Client: Which surface of the target does this minibinder cover?

Consultant: A mostly loop-built face of a DUF4265 domain-containing protein from Bacteroidota, where nonpolar side chains lie among charged ones.

Client: The target sequence is: MTNDIYYTALEIYDSQTEDEFSWEKYIEWSKLTHLKELVSLDGLLNGLAFKPNFDSKEDWKYIVTDQNMVTVFFNSKEYVLEKVKDLKYYNFLAVIQEPNNEKAKLESDFEFVGYDLIEKDGDISALTNCGGFDETFLPDDLNEFGLISDYKKAKKIQMELQINNPDEHHANCYLYEIWRHKTIGRKTA

The starting binder is: SEEEIKKVIEEIEDKKKKRDFEEAAKLLKKADEILSEALKDYAPHLLRKLKRYIEYFEEQKEKNRDFAKFLAKRTLEAIEFLAKYMIYKKN

Co-folded model of the target and the binder:
């Protein structure tokens, strides 16, 4: 599990997104006024950019885990690239569950975007979709993508969520390291 | 039980076309009942995820109606994945 790199493609969510729950409504709800884009593994906020063929036993071999059932991860970069080859306006992501302090070694066309904390009981981000802040972290602990940039800070917040409010759902989170492809799926095409 | 799960999948696909929030809420309740029974002894960790999704939707329905309307679509997608997991990945 650690050091394995998984892949996904998620819909872009930023100020230019035209959706029933607009960027302006999200910012009003979340109070995260400094965000420029939401790059989250929260499966309710950032939807999968393509529809996997769940009816095929062959396609199920590429789906990594029942742990992230709304934000689906894949063990094949090539599978995801094929599924999105005719699509635009998505983030192509590489993710590592429960990383160590050293960042993954990825090709130079990937950029590190931060760490997310995802509830183990659901695919809900404790950082961007928890319904409020409980003093364990502040909005300024999140970067412009709604992620934590520093590994040690992310681990500290993960631990403090568990210690401070052990009965809350976000007390039990996976930590994810997130990289984004600089060009694939972006608005440059 | 498999027949009931397949019916839930069919109803979710139909509801995506109609975009009716009240019908989506009714389907979430029906799916909760059917999938909870199917999961309780087979995959209790997935049962916890199902209950978490339903709980979160109900919480937001009371706090932020516009957000809950958005969540209904996403939550039905999550439940459809879970239903298909029960039928296709494990078989």
């Amino acid at each position: 599990m650690t050091n394995d790199i998984y892949y996904t493609a998620l819909e872009i969510y930023d100020s230019q997104t035209e959706d029933e729950f607009s960027w302006e409504k999200y910012i009003e709800w979340s109070k995260l006024t400094h965000l420029k884009e939401l790059v989250s593994l929260d499966g309710l906020l950032n939807g999968l950019a393509f529809k996997p063929n769940f009816d095929s036993k062959e396609d199920w071999k590429y789906i990594v885990t029942d742990q992230n059932m709304v934000t689906v991860f894949f063990n094949s970069k090539e599978y995801v690239l094929e599924k999105v080859k005719d699509l635009k306006y998505y983030n192509f992501l590489a993710v590592i569950q429960e990383p160590n302090n050293e960042k993954a070694k990825l090709e130079s066309d990937f950029e590190f975007v931060g760490y997310d904390l995802i509830e183990k009981d659901g695919d809900i981000s404790a950082l961007t979709n928890c319904g409020g802040f409980d003093e364990t972290f502040l909005p300024d602990d999140l970067n412009e993508f709604g992620l934590i940039s520093d590994y040690k800070k992310a681990k500290k917040i993960q631990m403090e969520l568990q210690i401070n409010n052990p009965d809350e759902h976000h007390a039990n989170c996976y930590l994810y390291e997130i990289w984004r492809h600089k060009t694939i799926g972006r608005k440059t095409a | 039980s498999e027949e009931e799960i397949k019916k839930v999948i069919e109803e979710i696909e139909d509801k995506k076309k109609k975009r009716d929030f009240e019908e989506a809420a009714k389907l979430l309740k029906k799916a909760d009942e059917i999938l909870s029974e199917a999961l309780k002894d087979y995959a209790p960790h997935l049962l916890r995820k199902l209950k978490r999704y339903i709980e979160y939707f109900e919480e937001q329905k009371e706090k932020n109606r516009d957000f809950a309307k958005f969540l209904a679509k996403r939550t039905l997608e999550a439940i459809e994945f879970l239903a298909k997991y029960m039928i296709y990945k494990k078989n």

Consultant: None of these binders has been made or assayed; all structures and outcomes are computed.

Client: With the start as the incumbent, the design to beat, what do R74E and F81T in helix 4 do?

Consultant: The design ranks far worse. Originally, binder Arg74 forms a salt bridge with target Glu11 and touches Leu44, while binder Phe81 nestles among target Phe54, Trp60, Met69 and Val72. Charge reversal or loss of the ring could be responsible, but the altered binder cannot be placed reliably.

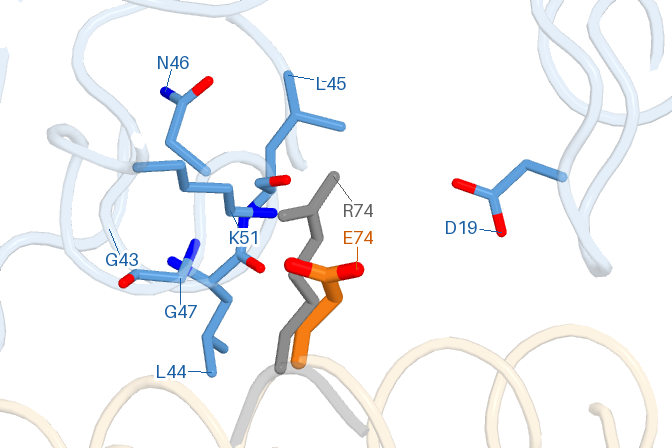
R74E, with the old side chain gray, the new one orange, and target residues including Leu44 and Asn46 blue. The close-ups each come from a single predicted structure, whose polar contacts are dashed; the text counts only contacts that most of the models share.

Client: What about Y53V in helix 3 with Y85H in helix 4?

Consultant: They are predicted to impair binding. Binder Tyr53 lies against target Val70 and Gly122 and hydrogen-bonds to Asp123, whereas valine scarcely reaches the surface. Binder His85 keeps the tyrosine's contacts with target Trp60 and Asp66, so shortening position 53 seems the likelier cause.

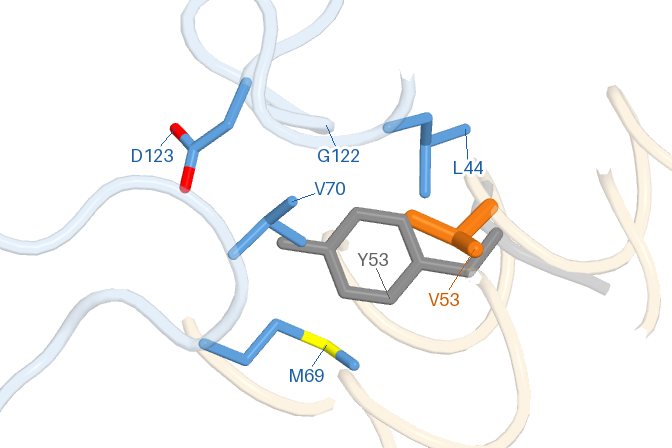
Y53V beside target Val70, Gly122 and Asp123.

Client: And R52Q, in helix 3?

Consultant: The calculation disfavors it. Binder Arg52 pairs with target Glu119 and rests against Asp121, Ile124 and His169. Glutamine hydrogen-bonds to Glu119 and the target's Gly122 backbone, but this acidic patch apparently prefers a long, positive side chain.

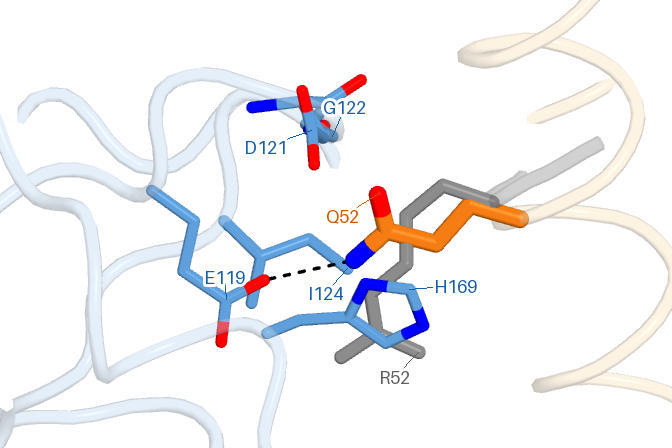
R52Q with target Glu119, Asp121 and His169.

Client: How does Y88K fare, near the end of helix 4?

Consultant: It ranks worse. Binder Tyr88 leans on target Asp55. Lysine keeps that contact and adds target Trp60 and Phe54, including a backbone hydrogen bond, but binder Phe81 loses touch with Trp60. The lysine may disturb its neighbor's packing.

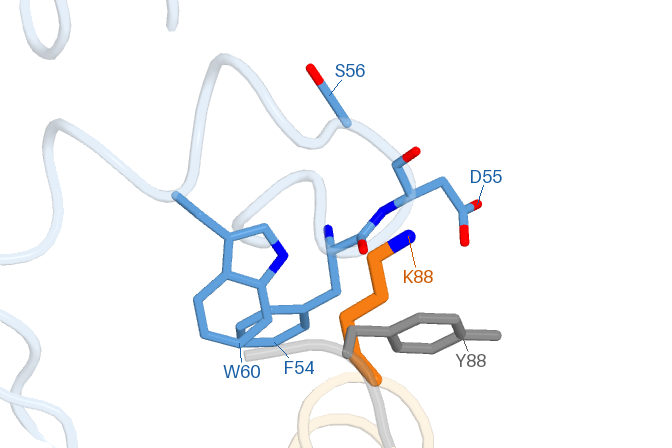
Y88K near target Phe54, Asp55 and Trp60.

Client: Suppose Y56F in helix 3 accompanies the loop substitution N64S?

Consultant: The ranking hardly moves. Phenylalanine preserves binder Tyr56's packing against target Leu44, Ile124 and Asn129 but drops its hydrogen bonds to Asn129, suggesting the hydroxyl is dispensable. Binder residue 64 only grazes target Trp29 either way.

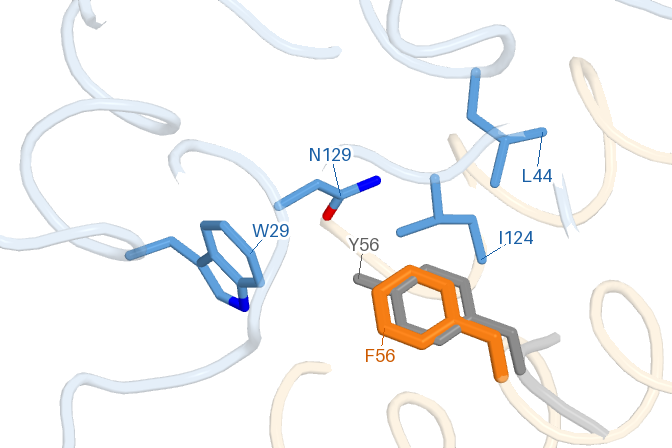
Y56F among target Leu44, Ile124 and Asn129.

Client: What happens with Y85G in helix 4?

Consultant: Predicted binding is about the same. Binder Tyr85 contacts target Trp60 and hydrogen-bonds to target Asp66, while glycine merely brushes Trp60. Those contacts seem to contribute little, which strengthens the suspicion against Y53V in the earlier pair.

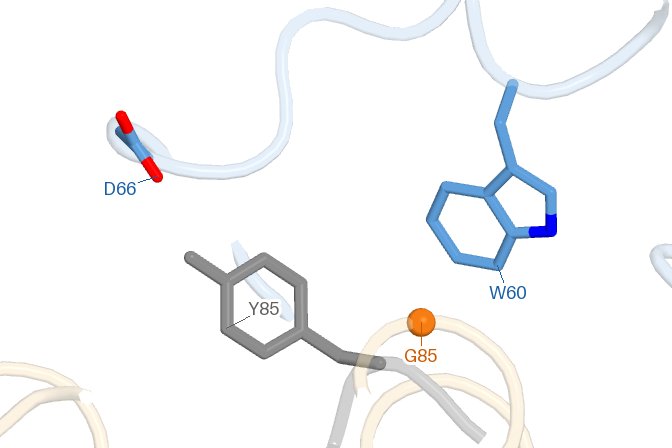
Y85G with target Trp60 and Asp66.

Client: And F70Y with L71V, both in helix 4?

Consultant: This design ranks about level with the incumbent. The binder's ring at 70 stays on target Phe21 and trades Leu45 for Asp19. Binder Val71 reaches target Leu44 as leucine does, so these conservative substitutions appear to preserve enough packing.

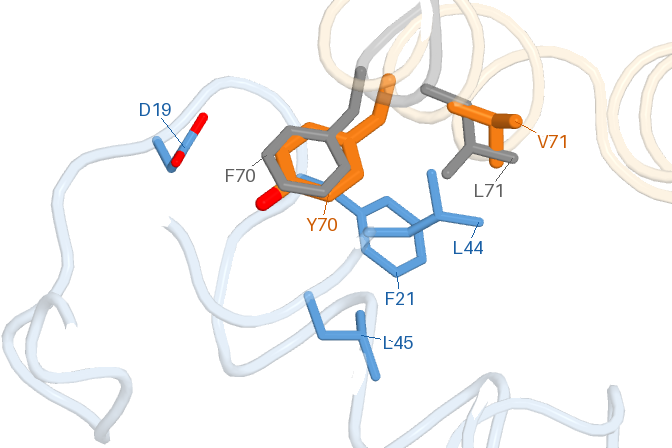
F70Y and L71V beside target Asp19, Phe21, Leu44 and Leu45.

Client: What of N64M in the loop plus K84V in helix 4?

Consultant: Together they are predicted to diminish binding. Binder Met64 settles against target Phe21 and Trp29, gaining contact over asparagine. Binder Val84 keeps target Phe54 and adds Trp60, but forfeits the lysine's salt bridge to Asp55. That loss may outweigh the added packing, though neither substitution is isolated.

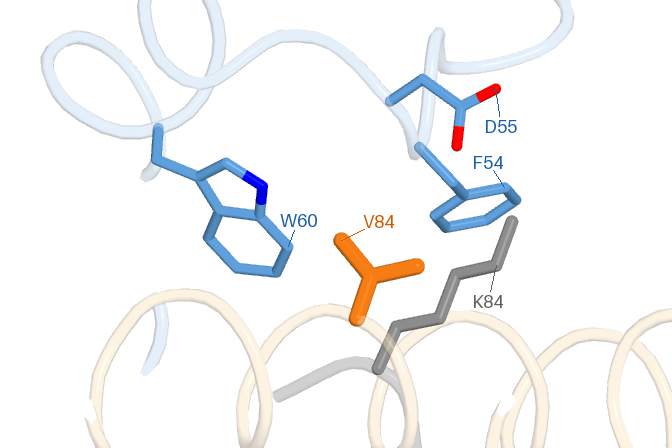
K84V near target Phe54, Asp55 and Trp60.

Client: How about Y56E in helix 3?

Consultant: It is disfavored. Glutamate still touches target Leu44 and Ile124 but loses the tyrosine's packing and hydrogen bonds with Asn129. Since phenylalanine is tolerated, the likely problem is replacing a ring with a charge beside nonpolar residues.

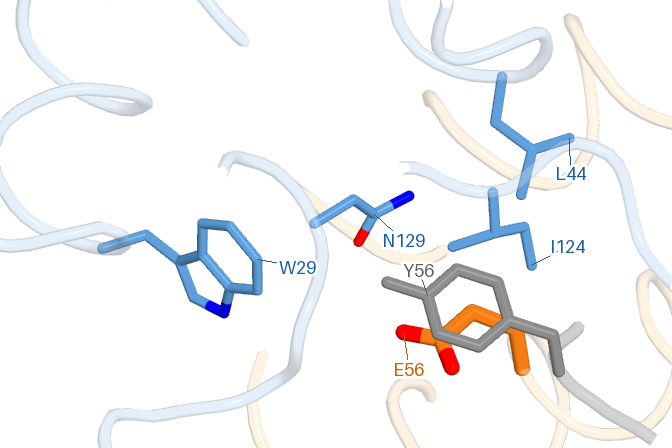
Y56E with target Leu44, Ile124 and Asn129.

Client: And L46N in helix 3 with T75F in helix 4?

Consultant: That pair ranks worse. Binder Leu46 sits against target Met69, whereas asparagine only skims Gln67 and Asn68; binder Leu82 loses Met69 too. Binder position 75 hardly meets target Leu44 in either form, so reduced nonpolar cover of Met69 is a plausible explanation.

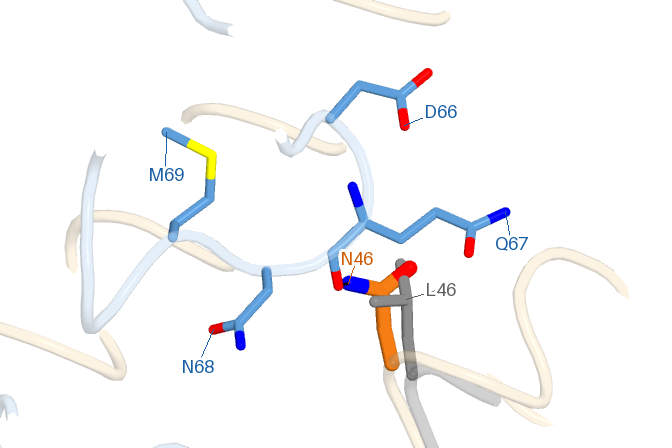
L46N beside target Gln67, Asn68 and Met69.

Client: What does F67W do in helix 4?

Consultant: The calculation has no clear preference. Tryptophan retains binder Phe67's contacts with target Phe21, Trp29 and Leu45 and extends to Asn129. This nonpolar patch seems to accept either ring.

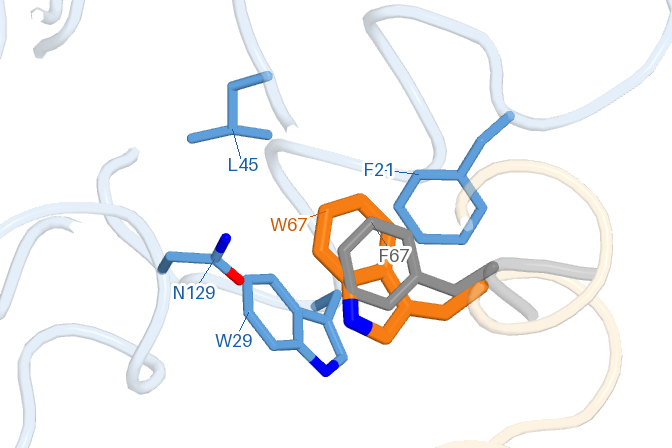
F67W among target Phe21, Trp29, Leu45 and Asn129.

Client: And D66M, next to it on the binder?

Consultant: It ranks much the same. Binder Asp66's salt bridge to target Lys25 gives way to methionine packing against Lys25 and Glu20. Perhaps the packing compensates, or the bridge is worth little.

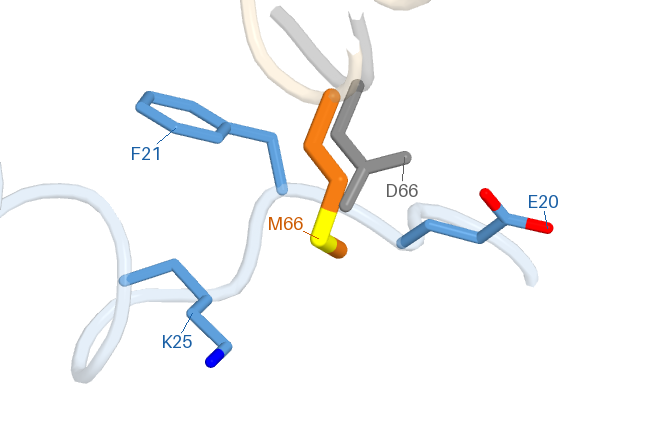
D66M near target Glu20, Phe21 and Lys25.

Client: What about H45Q in helix 3 with F70H in helix 4?

Consultant: They are predicted to improve binding, and both carry forward in a new incumbent. Binder Phe70 contacts target Phe21 and Leu45; histidine keeps Phe21 and hydrogen-bonds to the target's Leu44 backbone. Binder residue 45 remains at the fringe of target Asp66. A ring that both packs and hydrogen-bonds may explain the gain, but the two substitutions cannot be separated.

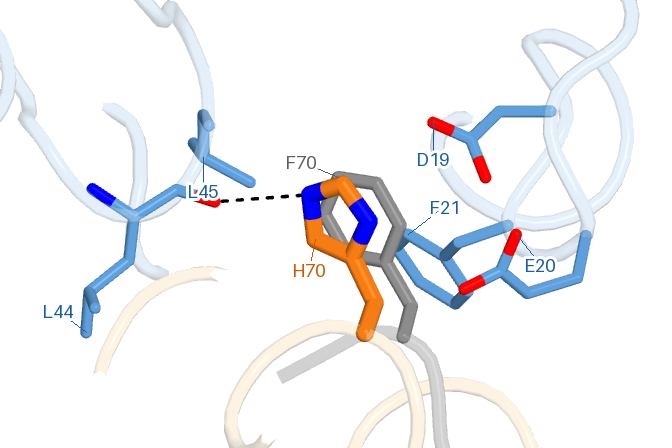
F70H with target Phe21, Leu44 and Leu45.

Client: On that incumbent, how do Y56D in helix 3 and Y88T in helix 4 fare?

Consultant: The calculation strongly disfavors them. Aspartate hardly reaches target Leu44, Ile124 and Asn129, giving up binder Tyr56's packing and hydrogen bonds. Binder residue 88 shifts from target Asp55 and Ser56 to Phe54 and Trp60, and binder Lys84 loses its salt bridge. Both substitutions resemble earlier unfavorable ones, so both may contribute.

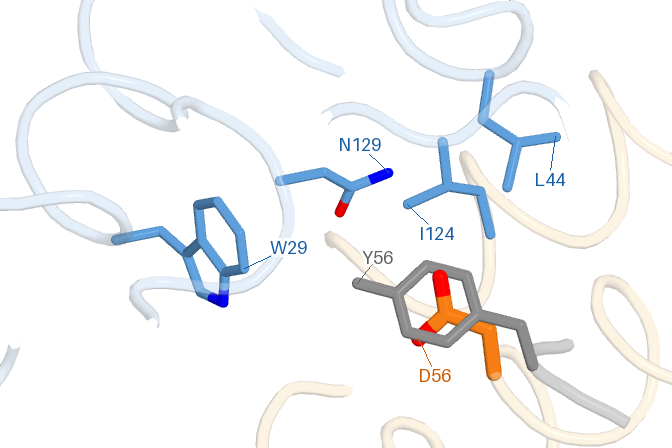
Y56D beside target Leu44, Ile124 and Asn129.

Client: And K16I, in helix 1?

Consultant: It is predicted to boost binding and joins the incumbent. Binder Lys16 lies near target Lys51, while isoleucine makes no lasting target contact, so relief of charge repulsion is the likely reason. Contacts also shift elsewhere: binder Lys69 gains a salt bridge to target Glu20, and target Asp19 trades a bridge with binder Lys73 for a hydrogen bond with binder His70.

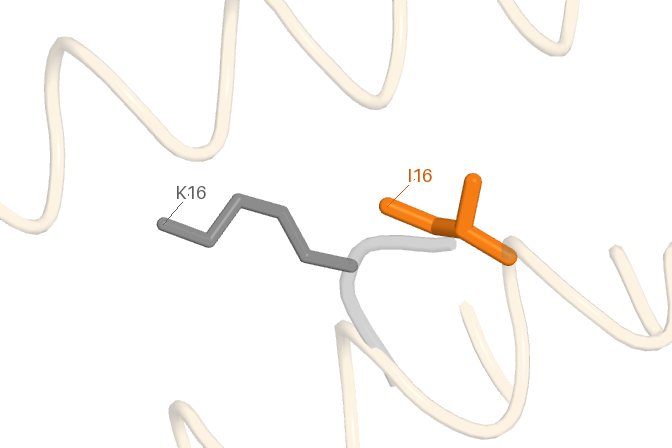
K16I, with the old binder laid onto the new pose and no target residue close enough to draw.

Client: Which design ranks best overall?

Consultant: The one carrying H45Q, F70H and K16I, which ranks far better than the start and has a confidently predicted interface. Its sequence is: SEEEIKKVIEEIEDKIKKRDFEEAAKLLKKADEILSEALKDYAPQLLRKLKRYIEYFEEQKEKNRDFAKHLAKRTLEAIEFLAKYMIYKKN

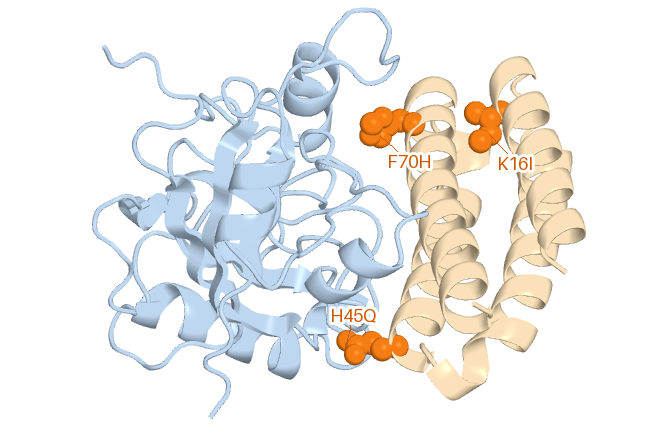
The final complex, with the target pale blue, the binder pale orange, and the side chains from K16I, H45Q and F70H as orange spheres.

Client: So what does this target want from a binder?

Consultant: The predictions favor an interface carried by helices 3 and 4. Single substitutions support binder Arg52 against the target's acidic patch, an aromatic ring at 56 and tyrosine at 88. Paired substitutions suggest, less firmly, nonpolar Leu46, aromatic Tyr53 and Phe81, positive Arg74 and Lys84, and a hydrogen-bonding histidine at 70. Binder positions 66 and 85 allow more freedom, and 67 accepts phenylalanine or tryptophan. The predictions argue against acidic residues at 56, shortening the main contact side chains, and a positive charge at 16 near target Lys51.